Substitutions in a minibinder against a DUF2442 domain-containing protein

The target is a DUF2442 domain-containing protein from Chromatiaceae.

Target sequence: MRIAEIIHLENHVLLVASEDGAMGLFDIKPYLTGEVFAALQDDDEFTAVHNGGSFIEWACSADLSADTIEAHLIPAPPEIVQQFARRRHHAARSTG

Starting binder sequence: SMSLEEVLDMMLDVAMSRAENSKKKGNPIYKQQKKIFKELMNILFEIIKEKDLSKEELEKAQRVLKALKYLVSKKEAKDIDELLEIVEKKLNQ

The predicted pose of the binder on its target:
Amino acid sequence: MRIAEIIHLENHVLLVASEDGAMGLFDIKPYLTGEVFAALQDDDEFTAVHNGGSFIEWACSADLSADTIEAHLIPAPPEIVQQFARRRHHAARSTG
Amino acid sequence: SMSLEEVLDMMLDVAMSRAENSKKKGNPIYKQQKKIFKELMNILFEIIKEKDLSKEELEKAQRVLKALKYLVSKKEAKDIDELLEIVEKKLNQ
Repeated sequence: MRIAEIIHLENHVLLVASEDGAMGLFDIKPYLTGEVFAALQDDDEFTAVHNGGSFIEWACSADLSADTIEAHLIPAPPEIVQQFARRRHHAARSTG
Repeated sequence: SMSLEEVLDMMLDVAMSRAENSKKKGNPIYKQQKKIFKELMNILFEIIKEKDLSKEELEKAQRVLKALKYLVSKKEAKDIDELLEIVEKKLNQ
């Protein structure tokens, strides 16, 4: 999987969009007990995430491969998918 | 007066906008969106408690409320769970 977009949501959940157009939810809470990821319990650390395409990385240097994310991704609710599509379409028109 | 569908659509829009803008928590837009969401939540409580809603309307509210739980704080999620209980009771009548 190649990641097109990452959006941090509430409660340590990420909304993940792949380059093929699929969207899913990824919950990082199971990783927070790990020494490398423990800092992400702080919301400021959790929101400091960036997309590397084949991985994601936080400012604290925690990282996850796109393959790991794909393996635990759950389908995003259609209501969320539709709303993000609407918002992205609206933003493109506003710049035009 | 706002319809159920209008309130649900606005809540989704505000919650998604908050997520996209929440990278800077001191952001005035984020604070305003949190306030607007609270106002919409109060209106939704009123609609769900007091209006005679169809099965289709209740089912849509349930789907949107479940989706909103991914977009909101833990405190807001407690209010959503309360609404979900009311919706589920009405669906099971």

All structures here are computer models, and every effect on binding is predicted from them rather than measured.

1. L12N causes a large predicted loss of affinity. In the starting design, L12 on the binder's first helix rests against target Q83. With asparagine there, the binder can no longer be placed reliably on the target. Asparagine is similar in size to leucine but polar and less suited to a helix, so the likely cost is in nonpolar packing or helix stability. The starting design remains the parent sequence, the best so far and the basis for the next variant.

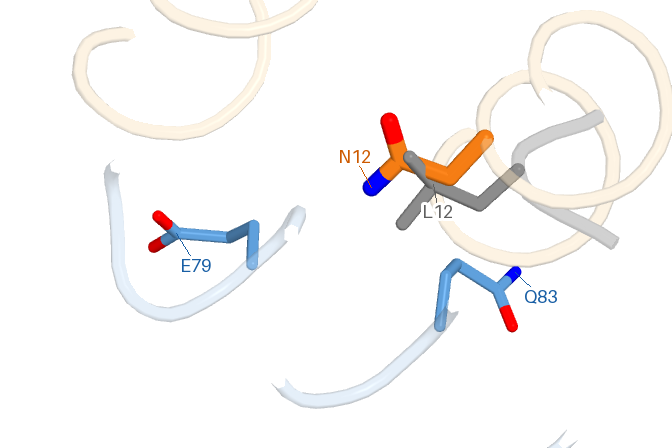
L12N beside target E79 and Q83, with the old side chain in gray, the new one in orange and target residues in blue. The close-ups each come from a single predicted structure, whose polar contacts are dashed; some don't hold up in repeat predictions, and the text doesn't count them.

2. S17A+N27S+F45A leaves predicted affinity about the same. Binder S17, in helix 1, hydrogen-bonds to target R87, which alanine only grazes. Binder positions 27, in a loop, and 45, in helix 2, have no lasting contact before or after. Elsewhere, binder A19 gains packing against target L9, and binder S22 a hydrogen bond to target H8. The S17 bond may be dispensable, or these gains may offset its loss. The parent sequence is kept.

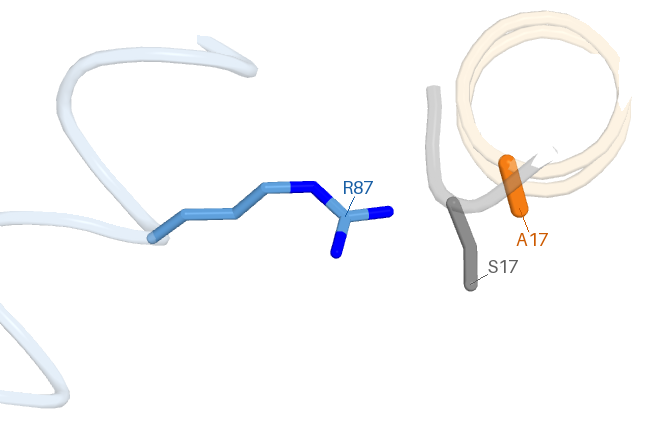
S17A shown with target R87.

3. With K25R+A67P, predicted binding is much weaker. Neither residue at binder loop position 25 engages the target steadily. Binder A67, in helix 3, lies against target P77 and I80, and proline keeps those contacts, but the salt bridge from binder R63 to target E79 disappears. Proline lacks the backbone NH needed for helical hydrogen bonding, so it plausibly distorts helix 3, although the two substitutions are not separated. Neither is retained.

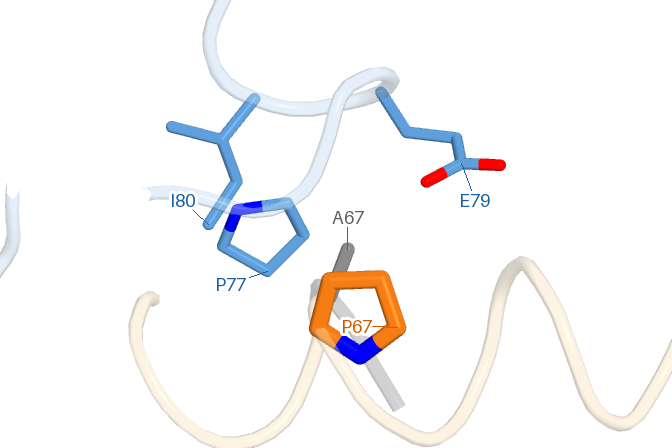
A67P shown with target P77, E79 and I80.

4. M16A+Y70A is predicted to destabilize the complex. Binder M16, in helix 1, covers target Q83, F84 and R87, whereas alanine no longer reaches R87. Binder Y70, in helix 3, lies against target L25, P77 and I80, and alanine leaves only glancing contacts with target L9, E10, L25 and I80. Less buried nonpolar surface probably explains the loss, though each position's share is unknown. The variant is dropped.

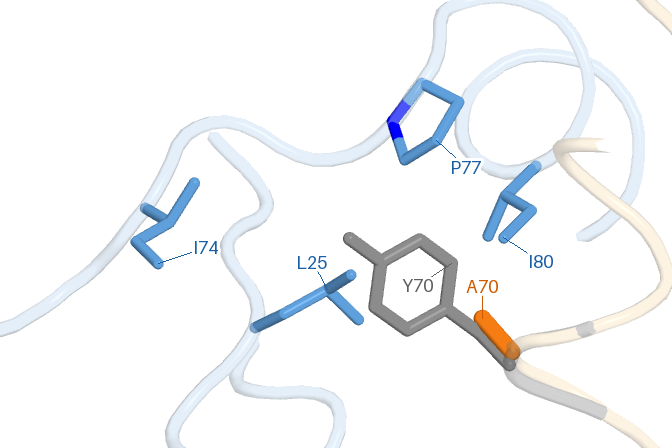
Y70A shown with target L25, I74, P77 and I80.

5. For L12H, predicted affinity decreases sharply. Where binder L12 sat against target Q83, the histidine variant yields no dependable binding arrangement. A polar amide and a polar ring have now given the same result, which suggests that this position needs the aliphatic character or shape of leucine. The parent sequence keeps L12.

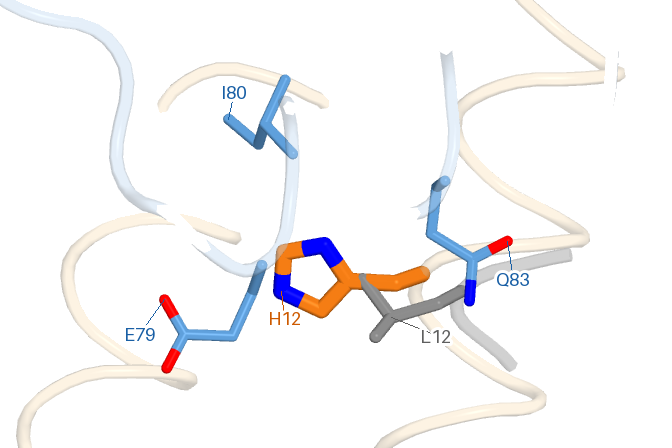
L12H shown with target E79, I80 and Q83.

6. M16F+K23G+E85A gives a predicted gain in affinity. Binder F16 keeps methionine's contacts with target Q83, F84 and R87 and extends to target I7 and L15. Binder loop residue 23 brushes target H8 as lysine, and also D44 and T47 as glycine, while position 85 in helix 4 stays out of the interface. The binder A19 and S22 contacts of variant 2 reappear, though they brought no net gain there. An aromatic ring filling a hydrophobic patch is the most plausible explanation, but M16F is not tested alone. This variant becomes the parent sequence.

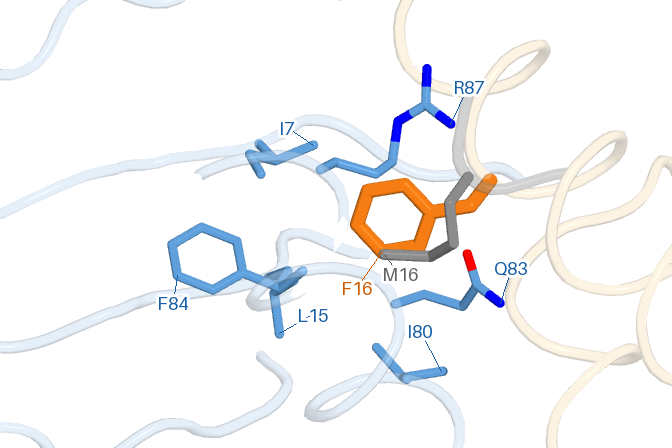
M16F shown with target I7, L15, I80, Q83, F84 and R87.

7. With S17D+L71F, predicted affinity increases. Binder S17, by now only marginally in contact with target R87, becomes an aspartate that forms a salt bridge with it. In helix 3, binder F71 meets target L9 and I80 as leucine did. Nearby contacts shift: binder K60 and R63 gain packing against target E79 and P77 respectively, binder A19 lets go of target H8 and L9, and binder Y70 leaves target P77. Binder E20 also nears the like-charged target E5. The new charge pair, the larger ring or both could account for the gain, and both are carried forward.

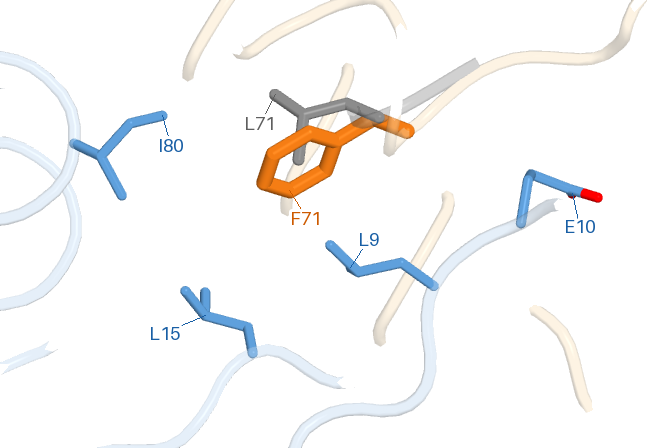
L71F shown with target L9, E10, L15 and I80.

8. R63N is predicted to stabilize the complex. Binder R63, in helix 3, leans on target P77 and forms a salt bridge with target E79, whereas asparagine simply rests against E79. Binder L12 loses a contact with target E79, and binder E20 loses both its unfavorable approach to target E5 and a salt bridge with target R88. Relief of that repulsion may help, but the contacts do not clearly explain the gain. N63 joins the parent sequence.

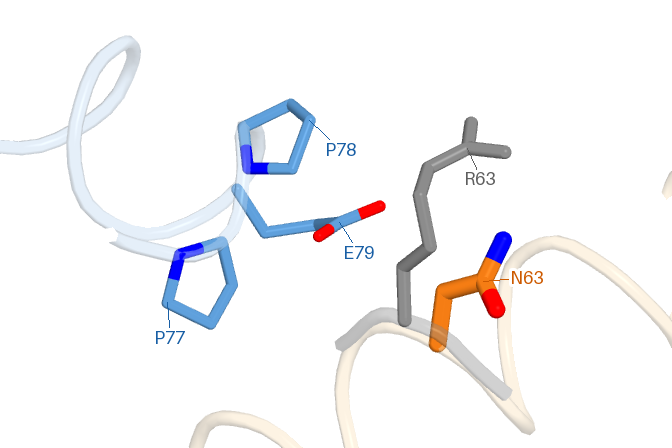
R63N shown with target P77, P78 and E79.

9. A15G+R18L+L83I makes no appreciable difference to predicted binding. Binder positions 15 and 18 are in helix 1 and position 83 is in helix 4, and none holds a contact with the target in either form. Even a helix that carries much of the interface can have tolerant positions. The parent sequence is unchanged.

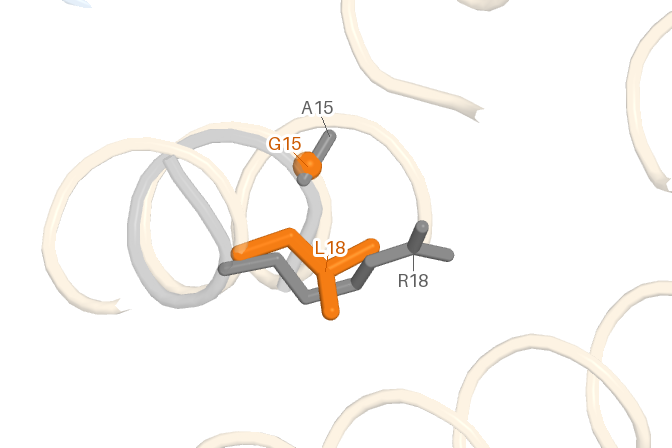
A15G and R18L, with no target residue near enough to draw.

10. After K60R, predicted affinity is essentially unchanged. Binder K60, in helix 3, has no persistent partner in the parent sequence. Arginine comes close to the similarly positive target R86, and binder E20 again approaches target E5. These like-charge pairs appear to cost little, perhaps because flexible side chains can move apart. Lysine stays.

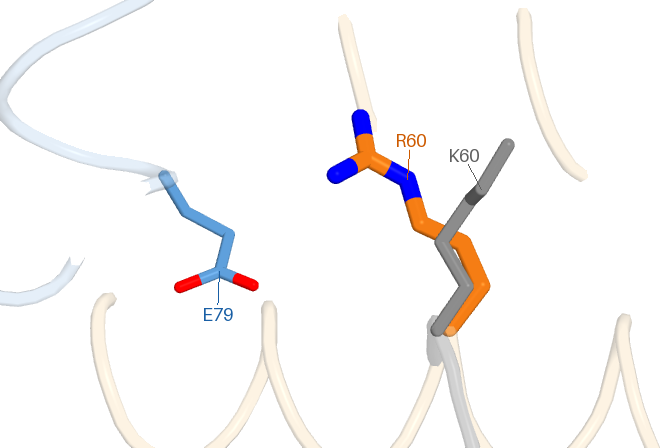
K60R shown with target E79.

11. K34L+K51S+E88D is neutral for predicted binding. These binder residues lie in helix 2, a loop and helix 4 respectively, and neither the old nor the new side chains engage the target. Removing positive charge outside the interface seems to matter little here, and the substitutions are not adopted.

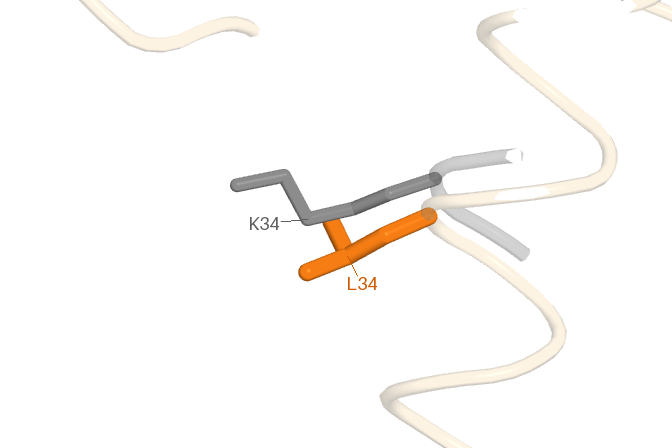
K34L, with no target residue within drawing range.

12. K78E produces neither a predicted gain nor a predicted loss. It reverses a charge in binder helix 4, but neither lysine nor glutamate has a regular partner on the target, which probably explains the indifference. The parent sequence keeps K78.

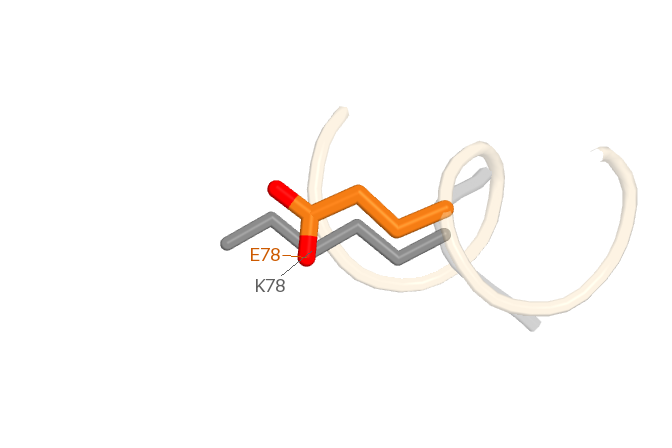
K78E, with no target residue close enough to show.

13. With R18L+I80L, predicted binding stays about level. Binder position 18 again makes no lasting contact, and exchanging isoleucine for leucine at binder position 80, in helix 4, is a conservative change outside the interface. Neither is carried forward.

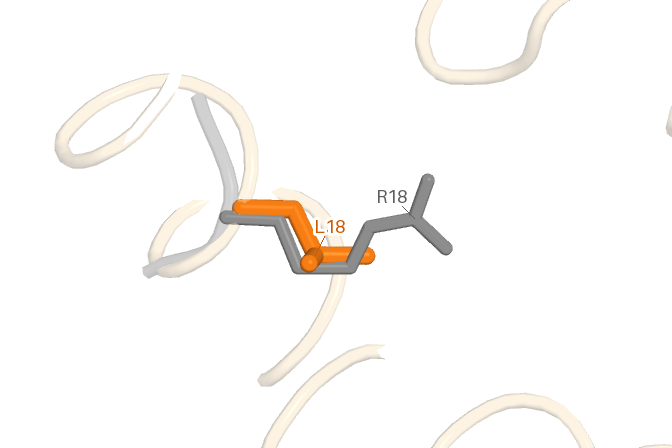
R18L, with no target residue near enough to appear.

14. Q32R has no clear effect on predicted affinity. It adds a positive charge to binder helix 2, where neither glutamine nor arginine interacts consistently with the target. As in variants 2 and 11, changing this helix offers no advantage, and the parent sequence stands.

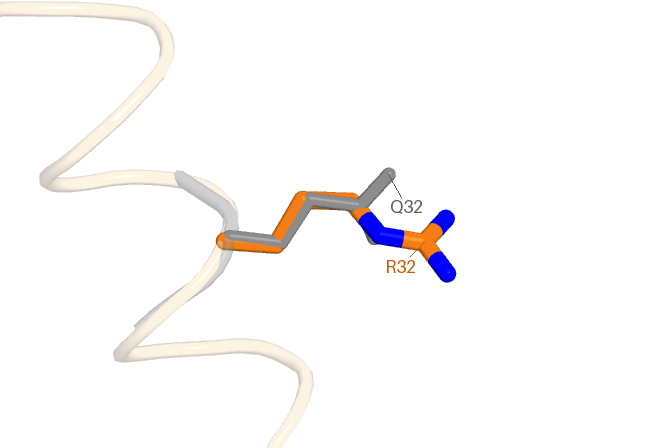
Q32R, with no target residue close enough to include.

15. D13Y+Y70D+V72F is predicted to destabilize the complex greatly. Binder D13, in helix 1, holds target R87 through a salt bridge and a backbone hydrogen bond, while tyrosine only skims target Q83 and R87. Binder D70 preserves the main-chain hydrogen bond that Y70 makes with target E10, but trades packing against target L25 for V13. Binder loop residue 72 goes from faint contact with target E10 and N11 to a backbone hydrogen bond with N11. Gains elsewhere, including a salt bridge from binder E20 to target R88, do not compensate. The lost charge pair and the carboxylate placed by a nonpolar surface are both plausible causes. The variant is discarded.

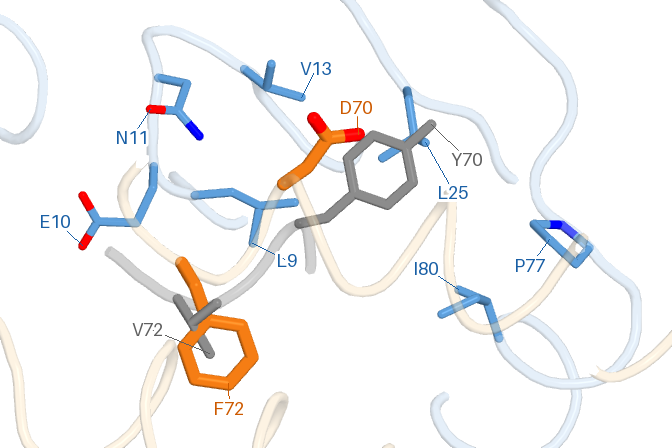
Y70D and V72F shown with target L9, E10, N11, V13, L25, P77 and I80.

16. D9F+A67I brings a large predicted loss. Binder D9, in helix 1, forms a salt bridge with target R86, which phenylalanine replaces with slight contacts to target E79, Q83 and R86. Binder I67 keeps alanine's contacts with target P77 and I80 and adds L25. Binder L12, K60 and N63 gain some packing, but binder F71 loses target I80, and binder K25 loses a salt bridge with target D43. The branched isoleucine may displace helix 3, although the missing D9 charge could matter as much. The parent sequence is retained.

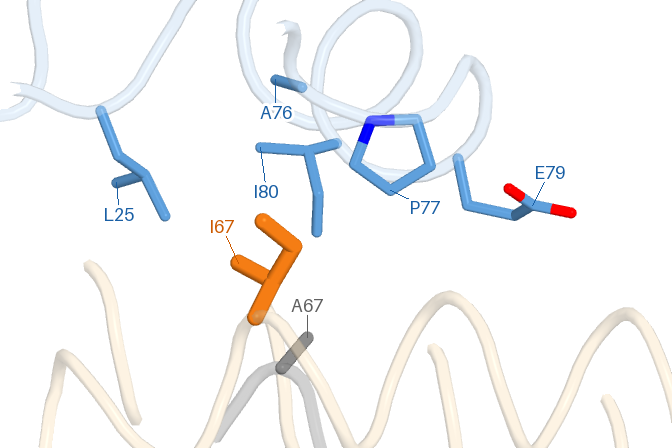
A67I shown with target L25, A76, P77, E79 and I80.

17. For A67Y, predicted binding is far weaker. Beyond alanine's contacts with target P77 and I80, tyrosine reaches target L25 and A76 and hydrogen-bonds to the L25 backbone. Other contacts form too, yet binder F16 shifts from target I7 to M23, and binder F71 and K25 again lose target I80 and D43 respectively. This single substitution suggests that bulk at position 67 pushes the binder out of its preferred fit, even while making new contacts. Alanine stays.

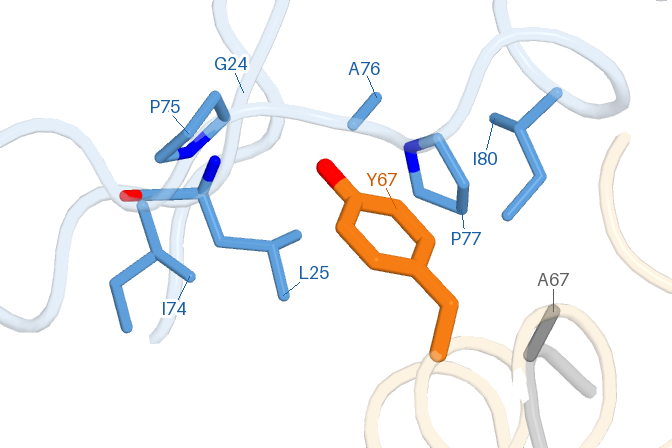
A67Y shown with target residues including L25, A76, P77 and I80.

18. With F16M+A67K+F71Y, predicted affinity decreases steeply. In the parent sequence, these binder residues cover a largely nonpolar surface that includes target I7, L9, L15, P77, I80 and F84. The variant has no trustworthy placement, so its contacts cannot be read. It removes the ring at 16, puts a long charged chain at 67 and adds a hydroxyl at 71. Crowding at 67 would agree with variant 17, but any of the three may contribute. None is kept.

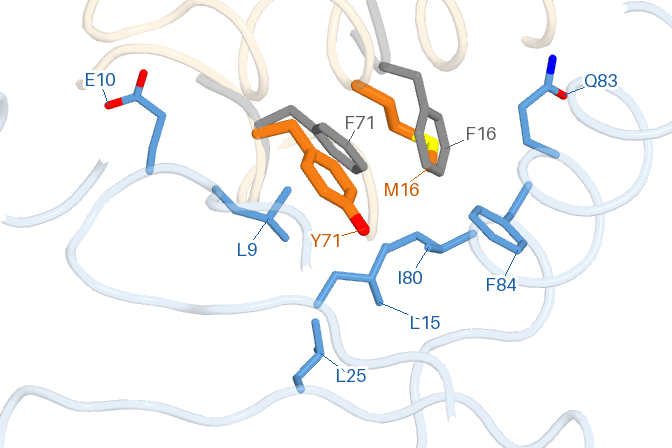
F16M and F71Y, laid onto the parent sequence's pose, with target L9, E10, L15, L25, I80, Q83 and F84.

The best design overall is variant 8, which carries M16F+S17D+K23G+R63N+L71F+E85A relative to the start. Its predicted binding is much stronger than that of the starting design, and its interface is modelled with confidence.

Final binder sequence: SMSLEEVLDMMLDVAFDRAENSGKKGNPIYKQQKKIFKELMNILFEIIKEKDLSKEELEKAQNVLKALKYFVSKKEAKDIDELLAIVEKKLNQ

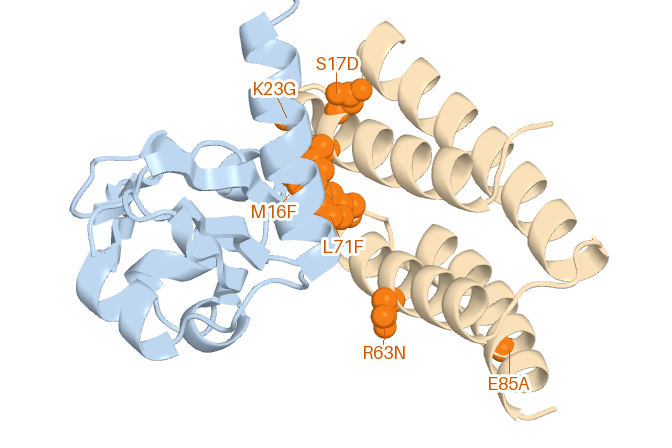
The whole final complex, with the target in pale blue, the binder in pale orange and side chains that differ from the start as orange spheres.

Against this target, the predictions favor a hydrophobic center presented by binder helices 1 and 3. Binder F16 spans target I7, L15, I80, Q83, F84 and R87, binder F71 covers target L9 and I80, and binder Y70 lies against target L25 while pairing its backbone with target E10. These aromatic residues are supported only by combined substitutions. The evidence is more direct for leucine at binder position 12, against target Q83, and for a small alanine at 67, against target P77 and I80.

Around that center, the favored design offers acidic side chains to the target's arginines: binder D9 to target R86, and binder D13 and D17 to target R87. Binder S22 and K25 add polar links to target H8 and D43 respectively. A salt bridge is not always preferred, since asparagine at binder position 63 is predicted to serve better than arginine beside target E79.

The predictions disfavor polar replacements for binder L12, proline or larger side chains at 67, and combinations that remove the ring at 70 or the acids at 9 or 13. Substitutions confined to positions outside the interface, such as those in helices 2 and 4, offer little predicted gain.